The starting design is a 67-residue minibinder with three helices. Its second helix lies along a largely nonpolar helical face of the target, a DUF86 domain-containing protein from Pseudomonadota, while its first helix and a loop hold the edges. All structures and changes in binding described here are predictions, not measurements.

Target: MKRAELRIPEYIAHILEAIGRIAQYTEAMDEESFLRNILVQDAVIRNIEVIGEAACNIERASPAFIADHHGTPWSTMIAMRNRVSHGYMTINFSLVWKTLQNDLPALAKPIRALRDHG

Starting binder: MTDEEIIAVFEEQKEEFKKAKKELSPEEFEAYKSLSKSFMIAFNVPPNADEKRIKKFEKVYEELISP

At the centre, binder Leu35, Phe39, Ala42 and Phe43 cover a target surface that includes Met80, Leu95, Val96 and Leu107. Binder Gln13 and Ser36 hydrogen-bond to the target's Ser75–Thr76 stretch. Each variant is built on and compared with the best design so far, the incumbent. Replacements are always in the binder, and target residues are marked as such.

What do Phe43Met and Asn48Asp do to predicted binding?

Result: They strengthen it, and both enter the incumbent. In helix 2, Met43 keeps the ring's contacts with target Ile48, Met80 and Arg83 but gives up target Val84, Ile91 and Val96. A flexible chain may fit more easily, though loop residue 48, which has no stable contact in either form, could also contribute.

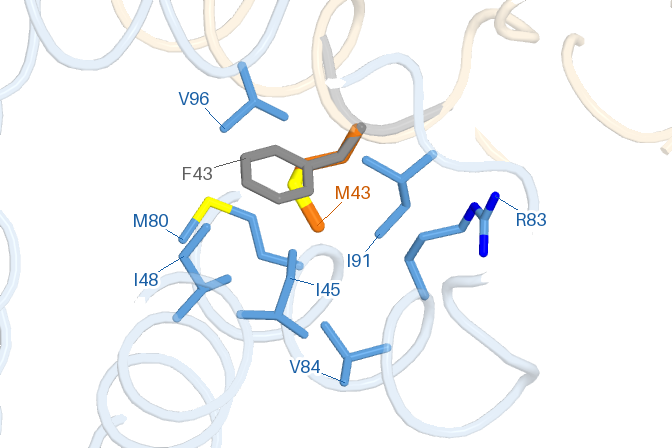
Phe43Met near target Ile48, Met80 and Arg83, with the old side chain gray, the new one orange and target residues blue. Throughout, dashed lines are the polar contacts of just the one model drawn; the discussion ignores those that don't recur across predictions.

Quick check on Gln13Leu, Ala42Ile and Ile54Val: predicted gain, loss, or wash?

Result: A large loss. Leucine cannot make the hydrogen bonds that Gln13 offers target Ser75 and Thr76, a plausible cost. The shorter Val54 in helix 3 lets go of target Leu95, while Ile42 meets the same residues as alanine.

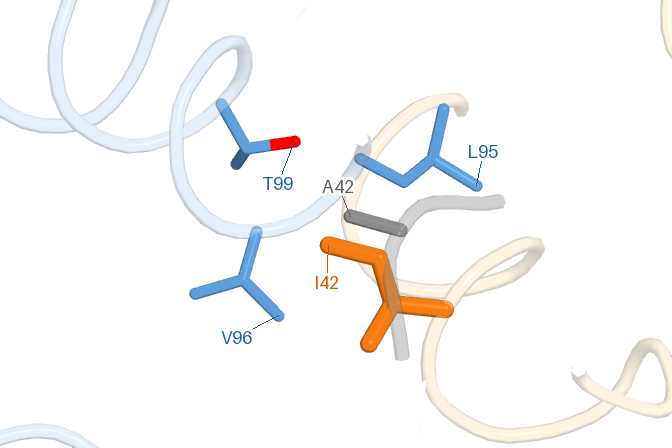
Ala42Ile beside target Leu95, Val96 and Thr99.

Is the variant with Ile41Leu, Ala42Ile and Ile65Leu predicted to be the better binder?

Result: No, it is predicted far worse. Ile42 extends to target Met80, position 41 still only grazes target Leu95, and position 65 stays off the interface. Binder Gln13 loses its bonds to the target backbone, which may reflect a shifted pose.

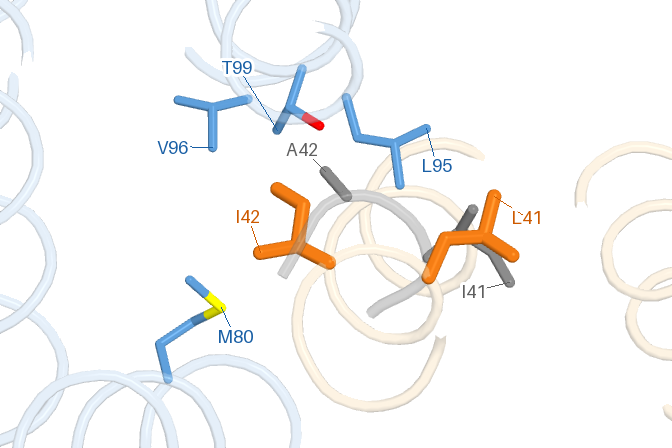
Ala42Ile and Ile41Leu with target Met80, Leu95, Val96 and Thr99.

Do Gln13Glu, Leu24Phe and Val45Ile compromise modelled recognition of the target?

Result: Yes, severely, and the binder cannot be placed reliably. Glutamate lacks glutamine's hydrogen-bond donor for the target's Ser75–Thr76 stretch, and the other replacements enlarge loop residues that touched target Gly71 and Leu95. Without a dependable structure, the cause stays open.

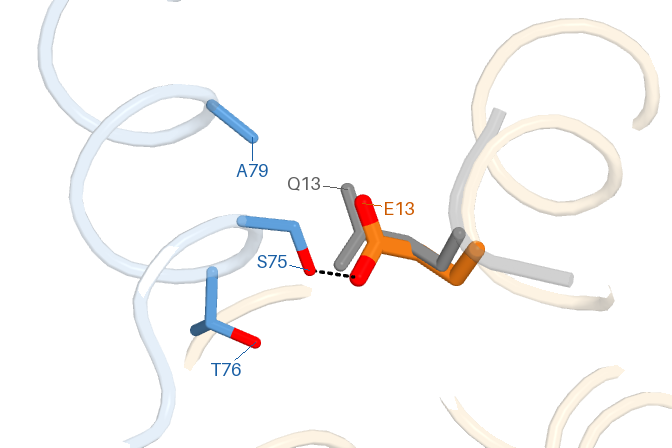
Gln13Glu near target Ser75, Thr76 and Ala79.

What do Ser36Val and Ala42Ile do to predicted binding?

Result: They weaken it greatly. Valine has no hydroxyl to preserve the bond from Ser36 to target Thr76, and binder Gln13 loses hold of target Ser75. Ile42 again reaches target Mett80's neighbourhood, but the added nonpolar contact apparently cannot make up for the polar losses.

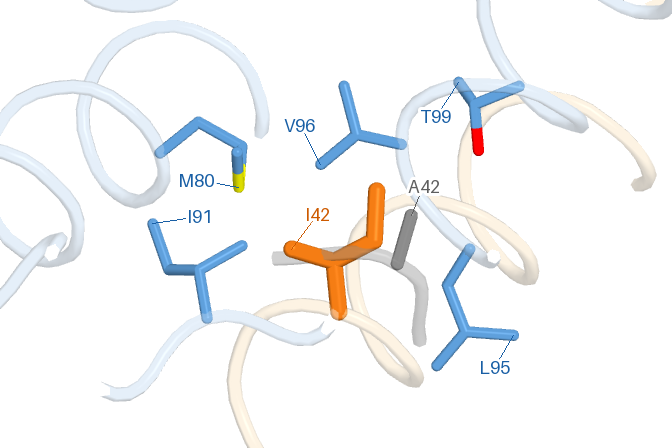
Ala42Ile among target Met80, Leu95, Val96 and Thr99.

Quick check on Ile41Leu and Pro47Gly: predicted gain, loss, or wash?

Result: A loss. Loop residue 47 trades proline's contacts with target Thr90 and Asn92 for a hydrogen bond between its backbone and that of target Thr90. Leu41 remains marginal, and binder Phe39 slips off target Asp103 and Leu104, perhaps loosening the centre.

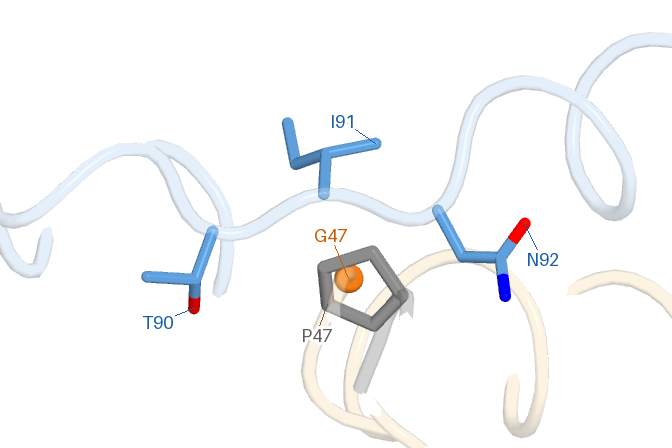
Pro47Gly beside target Thr90, Ile91 and Asn92.

Is the variant with Glu16Ala and Ala42Leu predicted to be the better binder?

Result: No, it is predicted much worse. Ala16 in helix 1 hardly reaches target Ser75, where glutamate rested, and neighbouring Gln13 loses its bonds to the target backbone. Despite its size, Leu42 drops alanine's contact with target Thr99, suggesting an awkward shape.

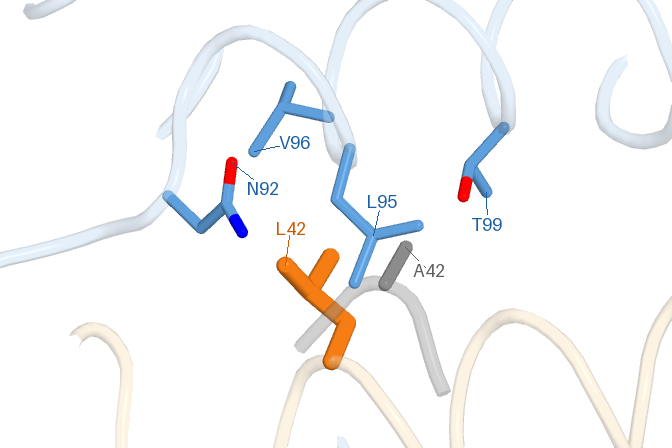
Ala42Leu near target Leu95, Val96 and Thr99.

Do Leu35Ile, Ala42Ile and Pro47Gly compromise modelled recognition?

Result: No, recognition improves, and all three join the incumbent. Ile35 keeps leucine's target partners Asp103, Ala106 and Leu107, while Ile42 keeps target Leu95, Val96 and Thr99. Gly47 bonds to the backbone of target Thr90. Binder Gln13 exchanges its bonds to the target backbone for one to target Thr76, and binder Glu16 gains bonds to target Trp74 and Ser75. Ile42 and Gly47 both appeared in losing variants, so their value seems to depend on context, and no replacement earns the credit alone.

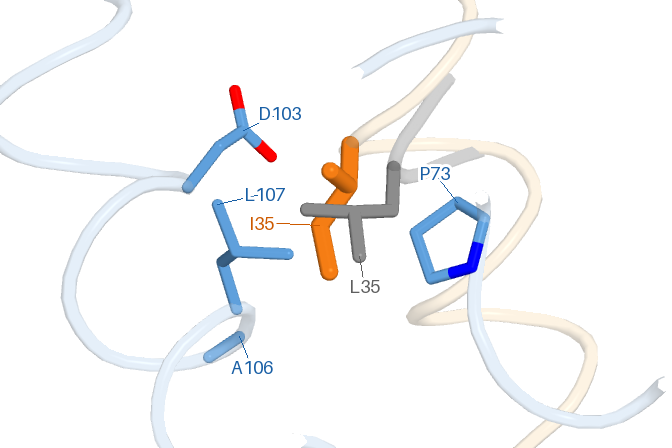
Leu35Ile with target Pro73, Asp103, Ala106 and Leu107.

What do Glu16Arg and Phe39Tyr do to predicted binding?

Result: They weaken it sharply, leaving the binder's position uncertain. Arginine replaces an acceptor for the target's Trp74–Ser75 backbone with a positively charged donor. Tyrosine adds a hydroxyl to a ring that sat against nonpolar target Met80 and Leu104. Either could be responsible.

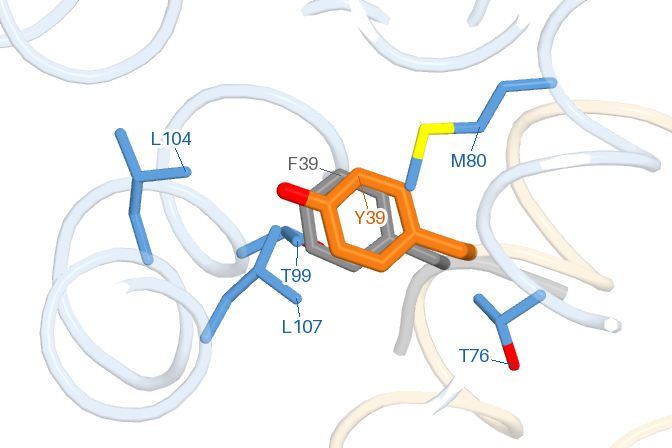
Phe39Tyr near target Met80, Thr99 and Leu104.

Quick check on Asn44Trp, Val45Phe and Pro46Phe: predicted gain, loss, or wash?

Result: A heavy loss. The original residues, where helix 2 runs into the loop, only skim the target. Phe45 now meets target Leu95 and Phe46 meets target Arg83, Val84 and Ile91, while Trp44 finds no lasting partner. Binder Gln13 and Glu23 lose hydrogen bonds, so the rings may be accommodated at the far edge's expense.

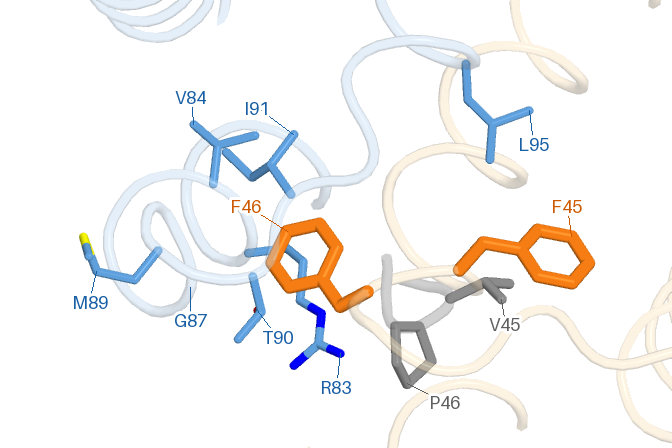
Pro46Phe and Val45Phe with target Arg83, Val84, Ile91 and Leu95.

Is the variant with Glu16Met and Ile41Glu predicted to be the better binder?

Result: No, it is predicted far worse. Glu41 gains a salt bridge to target Lys98 and closer contact with target Leu95. Methionine, however, forfeits glutamate's hydrogen bonds to target Trp74 and Ser75, which may matter more than an ion pair at the rim.

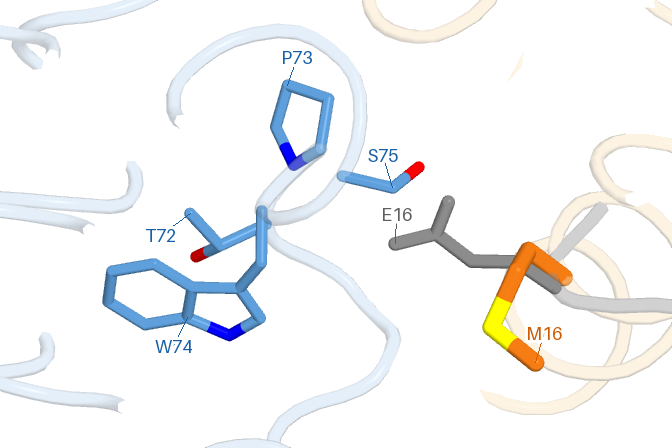
Glu16Met beside target Trp74 and Ser75.

Do Leu24Thr, Tyr32Leu and Ser36Asn compromise modelled recognition?

Result: Yes, badly. Leu32 retains only target Pro73 from the Gly71–Pro73 stretch that tyrosine's broad ring covered, and residue 24 moves from target Gly71 to His70. Asn36 still bonds to target Thr76, but binder Gln13 and Glu16 lose hydrogen bonds, suggesting that this whole edge is unsettled.

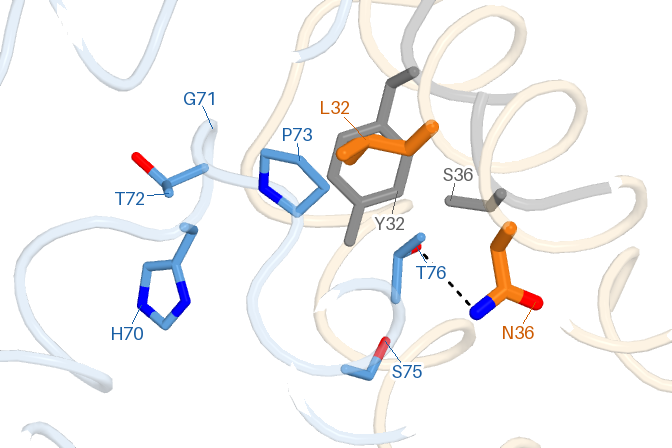
Tyr32Leu and Ser36Asn near target Gly71, Thr72, Pro73 and Thr76.

What do Glu16Asp and Ile41Leu do to predicted binding?

Result: They weaken it greatly. Aspartate keeps the charge and a bond to target Ser75, but appears too short to reach the target backbone. Leu41 settles against target Leu95, while binder Gln13 and Ser36 lose their bonds to target Thr76.

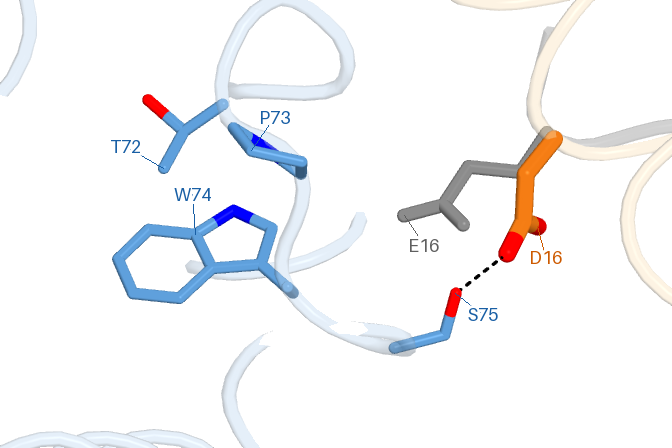
Glu16Asp beside target Trp74 and Ser75.

Quick check on Lys19Tyr, Ala20Trp and Leu24Ile: predicted gain, loss, or wash?

Result: A loss. Tyr19 keeps lysine's contact with target His70, and Trp20, unlike alanine, bonds to that residue's backbone and reaches target Pro73. But Ile24 draws away from target Gly71, and binder Glu23 loses its bonds to this loop. The rings seem to displace existing interactions.

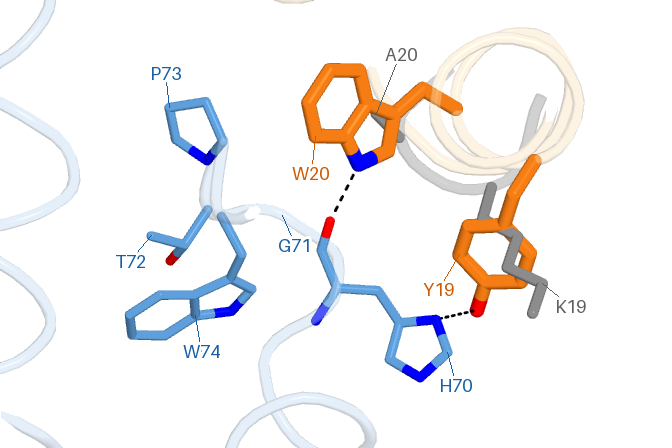
Ala20Trp and Lys19Tyr near target His70, Gly71 and Pro73.

Is the variant with Leu24Val and Gly47Lys predicted to be the better binder?

Result: No, it is predicted much worse. Val24 still touches target Gly71, and Lys47 keeps a backbone bond to target Thr90 while spreading along target Thr90–Asn92. These local contacts do not explain the drop, although binder Gln13 loses its bonds to target Ser75 and Thr76.

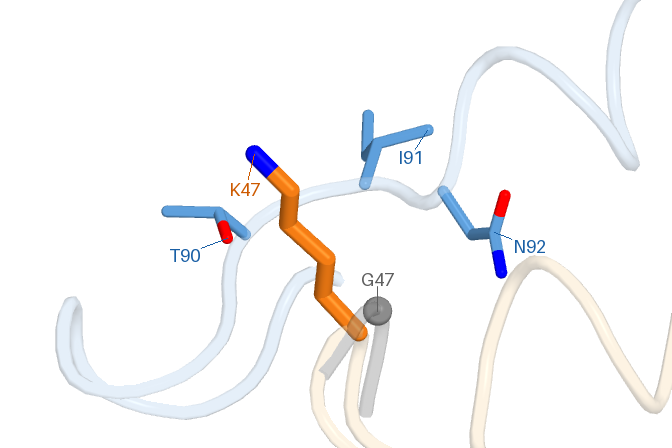
Gly47Lys beside target Thr90, Ile91 and Asn92.

Do Met43Leu and Asn44Trp compromise modelled recognition?

Result: No, recognition is essentially unaffected, and the incumbent stays. Leu43 preserves methionine's contacts with target Met80 and Arg83 and adds target Ala79, while Trp44 reaches target His86. The site appears to accept either aliphatic chain, with no net reward for the extra contact.

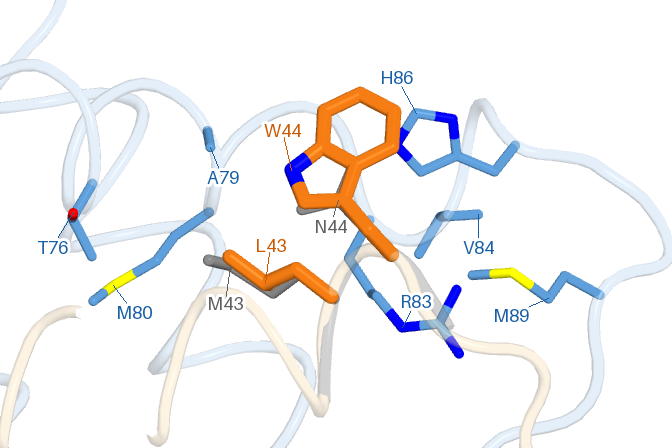
Met43Leu and Asn44Trp with target Ala79, Met80, Arg83 and His86.

What do Gln13Lys, Lys21Ala and Gly47Phe do to predicted binding?

Result: They weaken it substantially. Lys13 bonds to target Ser75 but no longer to Thr76, and binder Glu16 loses the target backbone. Phe47 lies along target Thr90–Asn92 without glycine's hydrogen bonding, and position 21 stays off the interface. Again, the lost polar contacts are a plausible cause.

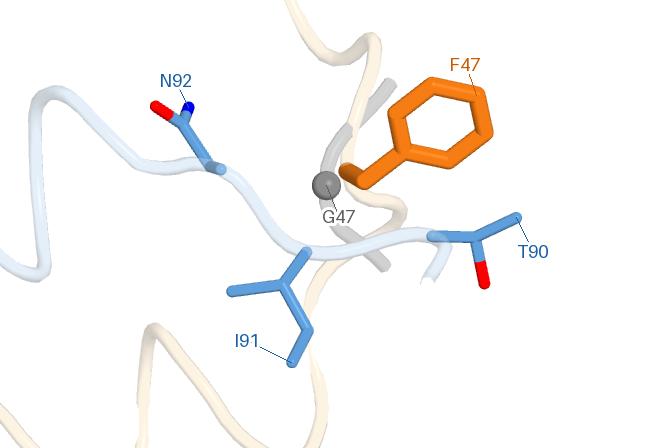
Gly47Phe beside target Thr90, Ile91 and Asn92.

The best design overall carries Leu35Ile, Ala42Ile, Phe43Met, Pro47Gly and Asn48Asp. It is predicted to bind better than the start, with a confidently modelled interface.

Final binder: MTDEEIIAVFEEQKEEFKKAKKELSPEEFEAYKSISKSFMIIMNVPGDADEKRIKKFEKVYEELISP

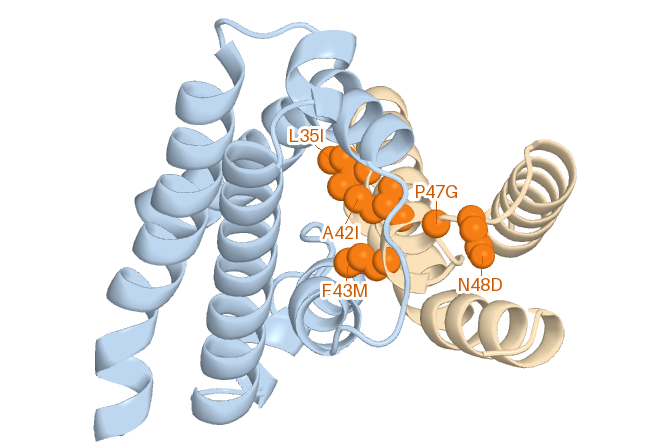
The final complex, with the target pale blue, the binder pale orange and side chains that differ from the start as orange spheres.

The predictions favor a nonpolar centre held between hydrogen-bonded edges, though replacements always came in groups, so preferences at single positions are inferences. Helix 2 supplies the centre: Ile35 against target Ala106 and Leu107, Phe39 against target Met80 and Leu104, Ile42 against target Leu95 and Val96, and methionine or leucine at 43 against target Met80 and Arg83. Binder Ser34 and Ser38 add bonds to target Asp103.

At one edge, the predictions favor Gln13, the full reach of Glu16, and a small hydroxyl at 36, together engaging target Trp74–Thr76. Every variant altering one of these fares far worse. Binder Glu23, Leu24 and Tyr32 hold the target's His70–Pro73 loop. At the other edge, Gly47 and Asp48 form backbone-mediated bonds with target Thr90. The models argue against large side chains at 47, clusters of new aromatic rings at either edge, and any added contact that costs the hydrogen bonds around target Ser75 and Thr76.